# Side-chain replacements in a minibinder against MraZ

The target was the division/cell wall cluster transcriptional repressor MraZ from Alphaproteobacteria.

Target sequence: MSEAFQGYSGQAFSLRSEKGRFTLPPAFRNAVKASTEDRRLCLTKHEKWDCLVGFGTKRVEDFEAILDREEESAYKFGRDFDRDTRAIQLNSFETMPFDDSGRFIMPEFLRDIGEIEDALFFQGGGRFFTVWNPARLYEMGPEMAMPKAACRALEKDAREKGKKK

Starting binder sequence: SEEEFRLRIFSLIGRQEMGIFEYYYGEYVADNEEYRREFAPYFGALRAAFDAADEAAYRRAFLAISDFIFRVFLERDN

All structures and binding outcomes described here were predicted by computation, not measured.

## Round 1: Tyrosine in place of Ile20

Tyrosine in place of Ile20, in the binder's first helix, was predicted to impair binding relative to the starting design. Isoleucine had rested against target Pro107. Tyrosine also reached target Met96 and Pro97 and hydrogen-bonded to the backbone of Ile105. However, binder Tyr24 lost its own bond to that backbone, and binder Phe73 lost a backbone hydrogen bond to target Arg21. The new tyrosine may have competed with Tyr24. The starting design remained the current lead.

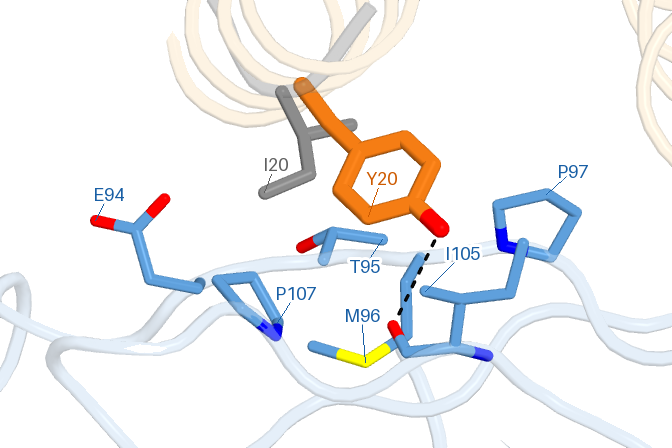
Tyrosine (orange) in place of binder Ile20 (gray), with target residues including Met96, Pro97, Ile105 and Pro107 in blue. Dashes in these pictures mark polar contacts in a single prediction; the description keeps to bonds found in a majority of the models.

## Round 2: Glutamine in place of Tyr23

With glutamine in place of Tyr23 in the first helix, predicted affinity was lower than for the current lead. Tyrosine had lain against target Pro107 and hydrogen-bonded to the backbone of Glu108, whereas glutamine met only target Phe109. Aromatic rings sit well against proline, and small rearrangements elsewhere apparently did not make up for losing that pairing and the hydrogen bond.

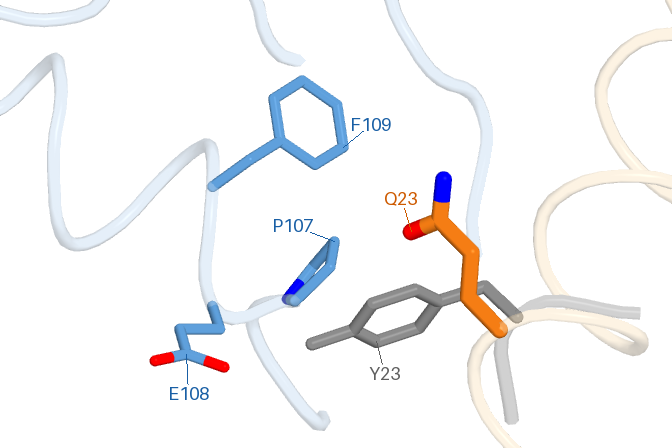
Glutamine in place of binder Tyr23, beside target Pro107, Glu108 and Phe109.

## Round 3: Aspartate in place of Phe62

Aspartate in place of Phe62, in the binder's third helix, made predicted affinity fall sharply. The phenyl ring had pressed against target Arg40 and Pro97. Aspartate could not be placed reliably, so its contacts were unknown. Although a carboxylate can pair with arginine, this site probably depended on a broad nonpolar surface covering the proline and the arginine's carbon chain.

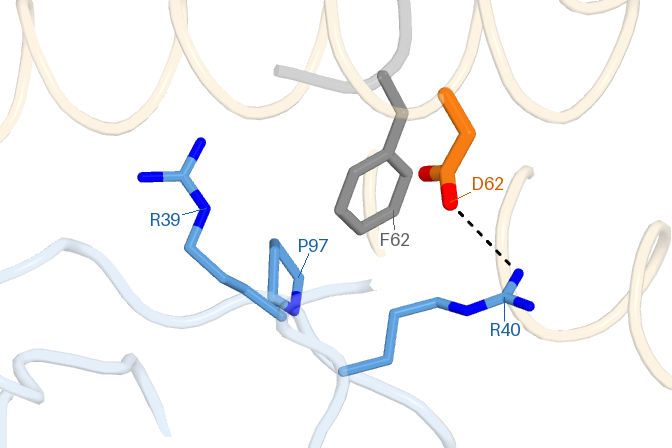
Aspartate in place of binder Phe62, with target Arg39, Arg40 and Pro97.

## Round 4: Methionine in place of Tyr23

With methionine in place of Tyr23, the modelled interface deteriorated, and the starting design stayed ahead. Unlike glutamine, methionine kept contact with target Pro107 while reaching Phe109, but it too lacked the hydrogen bond to the Glu108 backbone. Together, the two replacements suggested that nonpolar contact alone could not substitute for tyrosine's ring and hydroxyl.

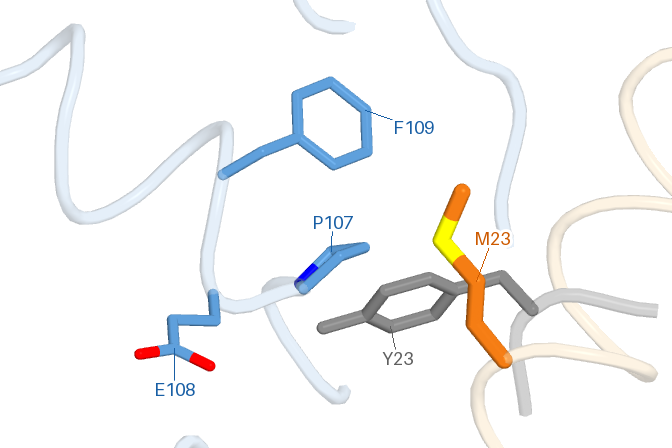
Methionine in place of binder Tyr23, near target Pro107, Glu108 and Phe109.

## Round 5: Alanine in place of Phe73

Alanine in place of Phe73, late in the third helix, was predicted to improve binding, and this variant became the current lead. Phenylalanine had contacted target Arg21 and Ile105, with a backbone hydrogen bond to Arg21; alanine only grazed them. Meanwhile, binder Asp77 settled against target Arg21, and binder Ile9 against target Glu61. Removing the ring may have relieved crowding near the arginine, although the contacts did not clearly explain the gain.

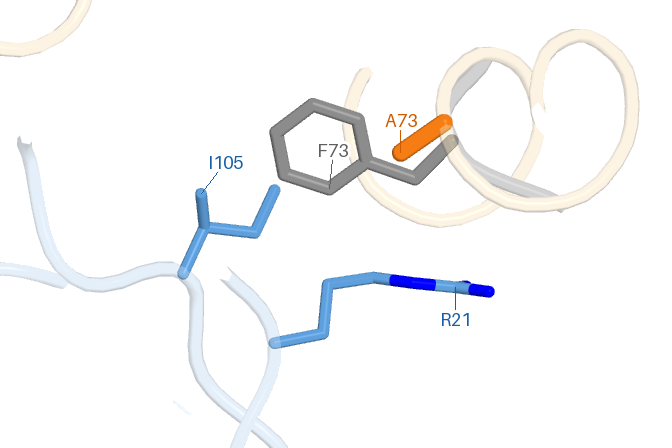
Alanine in place of binder Phe73, with target Arg21 and Ile105.

## Round 6: Aspartate in place of Leu74

With aspartate in place of Leu74, next along the third helix, predicted affinity rose. Leucine had made only marginal contact with target Arg21, whereas aspartate formed a salt bridge with it. Binder Arg59 also gained a salt bridge to target Glu37 and binder Ile13 reached target Val60, while binder Asp77 no longer lay against Arg21. An acidic side chain plausibly suited this positively charged loop residue better than a nonpolar one. Asp74 was carried forward with Ala73.

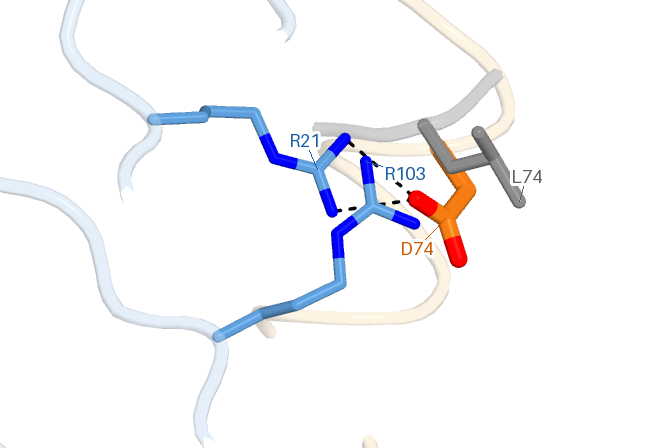
Aspartate in place of binder Leu74, with target Arg21 and Arg103.

## Round 7: Arginine in place of Phe5

Arginine in place of Phe5, near the start of the first helix, left predicted affinity essentially unchanged and was not kept. Phenylalanine had leaned on Glu61 in a target helix. Arginine scarcely reached that residue and formed no salt bridge despite its opposite charge, suggesting that neither side chain contributed much.

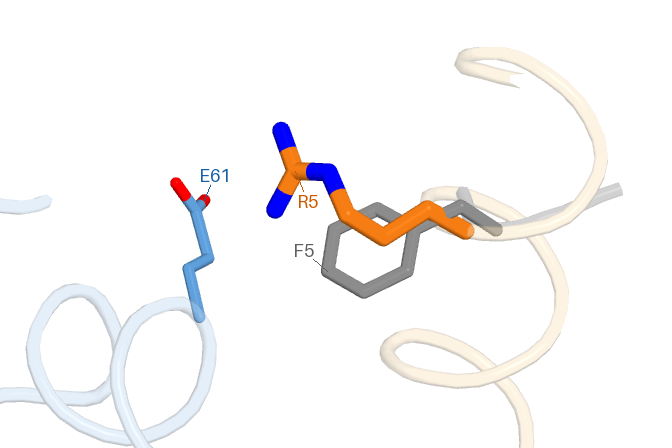
Arginine in place of binder Phe5, near target Glu61.

## Round 8: Tryptophan in place of Tyr24

Tryptophan in place of Tyr24, in the first helix, was predicted to impair binding severely. It retained tyrosine's contacts with target Pro97 and Ile105 and added Met96, but lost the hydrogen bond to the Ile105 backbone. Binder Gln16 also lost its bond to the backbone of target Phe93, and binder Arg59 its salt bridge to target Glu37. The missing hydroxyl probably mattered, and the larger ring may have shifted the binder. The current lead kept Tyr24.

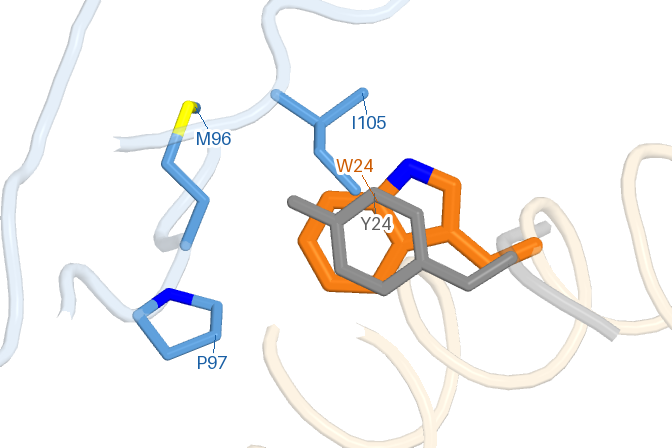
Tryptophan in place of binder Tyr24, beside target Met96, Pro97 and Ile105.

## Round 9: Glycine in place of Ile69

With glycine in place of Ile69 in the third helix, predicted affinity was far lower than for the current lead. Isoleucine had only brushed target Ile105, and glycine made no consistent contact with the target. Binder Phe70 lost contact with target Ile105, as did binder Asp77 with target Glu18. So large an effect from a marginal contact suggested a structural role: glycine favors helices poorly and leaves no side chain to support its neighbors.

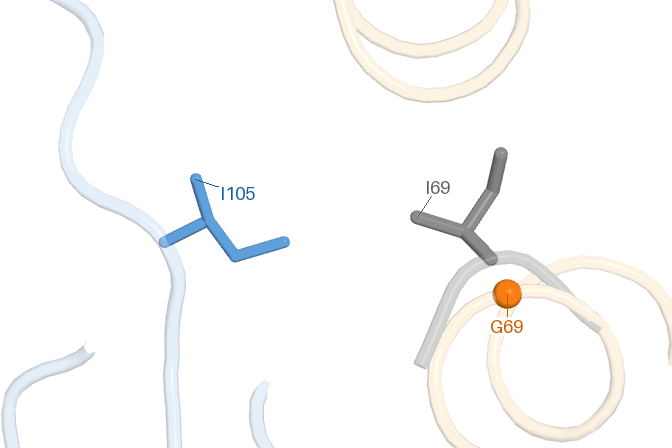
Glycine in place of binder Ile69, with target Ile105.

## Round 10: Glutamine in place of Glu17

Glutamine in place of Glu17, midway along the first helix, caused predicted affinity to fall and was set aside. Glutamate had contacted Arg40 and Thr95 on the target's strands and formed a salt bridge with Arg40. Glutamine kept the Thr95 contact but offered the arginine only a neutral hydrogen bond. Because the side chains are similar in size, the lost charge was the likeliest cause.

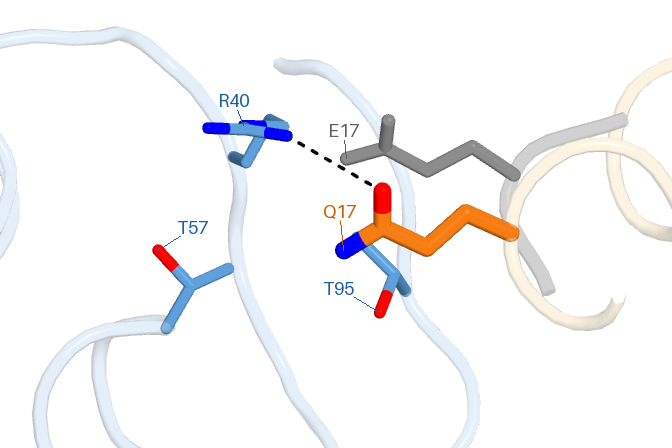
Glutamine in place of binder Glu17, with target Arg40, Thr57 and Thr95.

## Round 11: Serine in place of Phe5

With serine in place of Phe5, predicted affinity held about level, and the current lead was retained. The ring's contact with target Glu61 disappeared, and serine found no lasting partner on the target. Binder Arg59 also lost its salt bridge to target Glu37. Neither interaction therefore appeared essential.

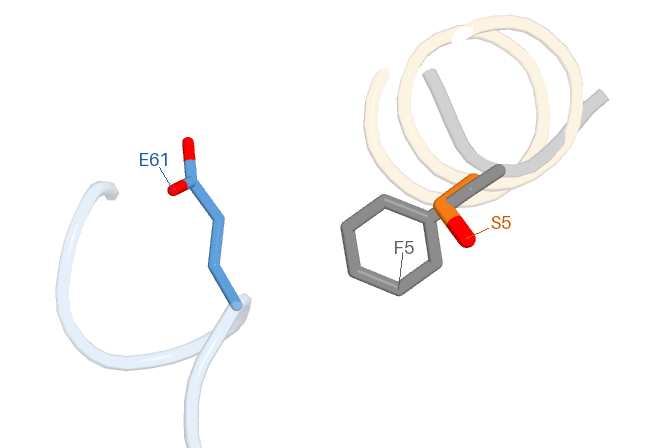
Serine in place of binder Phe5, with target Glu61.

## Round 12: Leucine in place of Tyr58

Leucine in place of Tyr58, in the third helix, made the modelled interface deteriorate greatly and was not adopted. Tyrosine had touched target Arg40 only lightly, and leucine's position was too uncertain to interpret, so the contacts did not explain the result. The ring may have supported the binder's fold or nearby interface side chains.

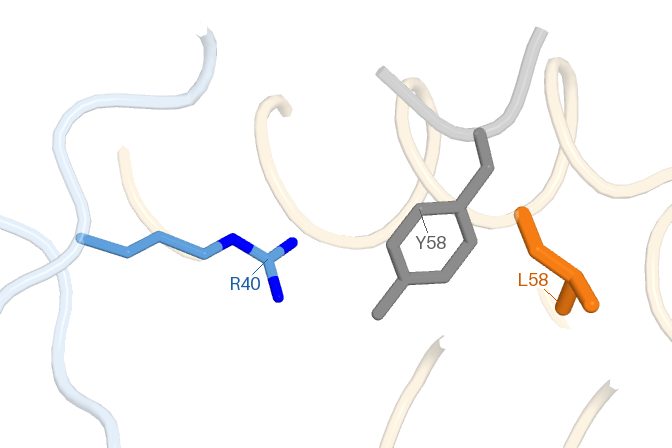
Leucine in place of binder Tyr58, with target Arg40.

## Round 13: Lysine in place of Gln16

With lysine in place of Gln16 in the first helix, predicted affinity was higher, and the replacement joined Ala73 and Asp74 in the current lead. Glutamine had rested against target Phe93, hydrogen-bonding to its backbone and to target Thr95. Lysine preserved the Phe93 interactions and exchanged the Thr95 bond for one to the backbone of target Asn91. Its long, flexible chain and charged amino group may have suited these backbone carbonyls better.

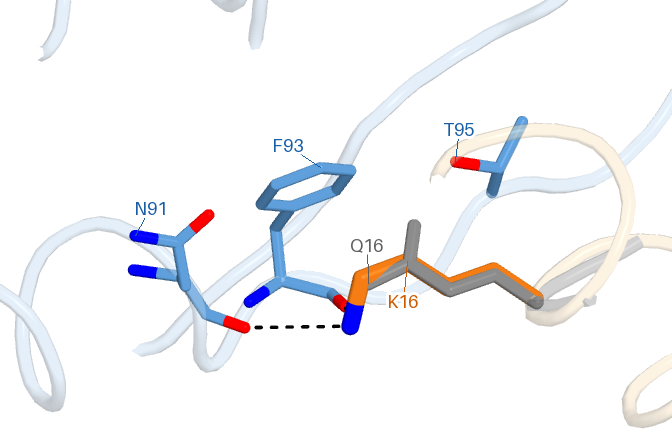
Lysine in place of binder Gln16, beside target Asn91, Phe93 and Thr95.

## Round 14: Arginine in place of Phe5

Arginine in place of Phe5, now in the design carrying Lys16, again made no appreciable difference to predicted affinity and was not carried forward. This time a hydrogen bond to the backbone of target Glu61 replaced the ring's contact with that residue. The similar outcomes for phenylalanine, arginine and serine pointed to a tolerant position.

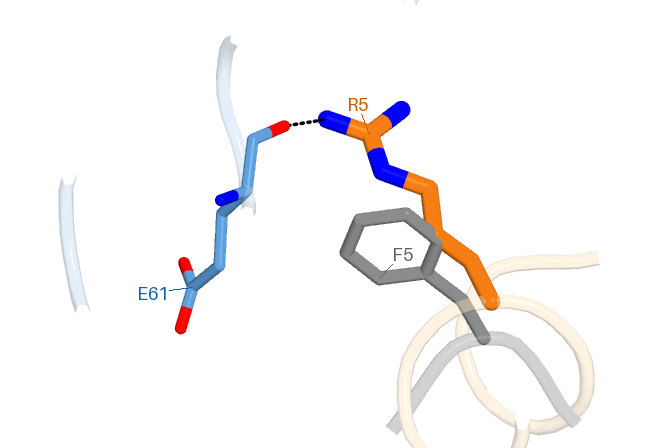
Arginine in place of binder Phe5, alongside target Glu61.

## Round 15: Glycine in place of Ser66

Glycine in place of Ser66, in the third helix, left predicted affinity about the same, so the current lead stood. Serine had sat against target Pro97, which glycine only skimmed, and binder Ile13 lost contact with target Phe93. The contrast with position 69 suggested that the cost of glycine depended on the side chain removed, and not just on helix flexibility.

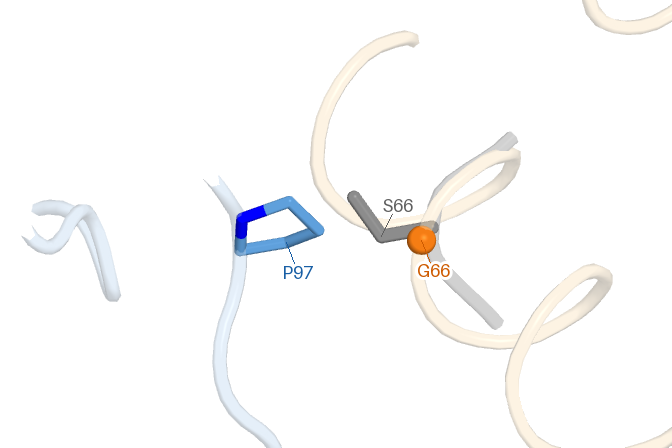
Glycine in place of binder Ser66, near target Pro97.

## Final design and target preferences

The best design overall came from round 13, with lysine in place of Gln16, alanine in place of Phe73 and aspartate in place of Leu74. Its predicted affinity was far higher than that of the starting design, and its interface was modelled with confidence.

Final binder sequence: SEEEFRLRIFSLIGRKEMGIFEYYYGEYVADNEEYRREFAPYFGALRAAFDAADEAAYRRAFLAISDFIFRVADERDN

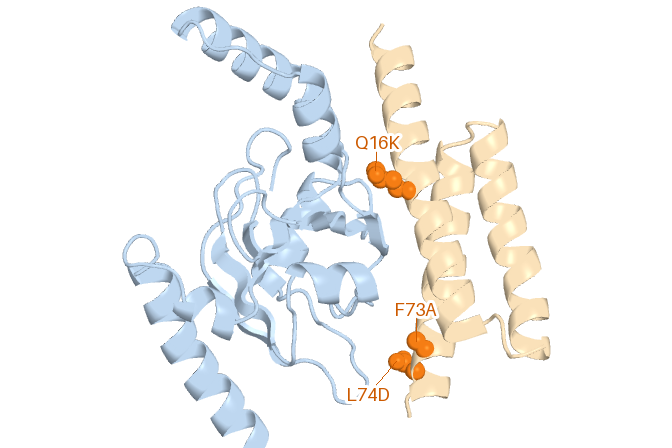
The whole final complex, with the target in pale blue, the binder in pale orange and side chains that differ from the start as orange spheres.

The predictions favored a binder that covered the target's Pro97, Ile105 and Pro107 with nonpolar, largely aromatic side chains while hydrogen-bonding to nearby backbone. On the binder, this meant tyrosines at positions 23 and 24, a compact hydrophobic residue at 20 and phenylalanine at 62. Binder Phe21 and Phe70 also lined this surface but were not varied.

Around that core, the predictions favored an acid at binder position 17 for target Arg40, lysine at 16 for the backbone of target Asn91 and Phe93, and a small residue at 73. An acid at 74 was also preferred, although its salt bridge to target Arg21 was not evident in the final model. Binder positions 5 and 66 tolerated the replacements tried. The predictions argued against enlarging the side chains at 20 or 24, giving up the tyrosines' hydrogen bonds, neutralizing Glu17, putting an acid at 62, or trimming binder Tyr58 and Ile69, which appeared to matter despite little direct contact with MraZ.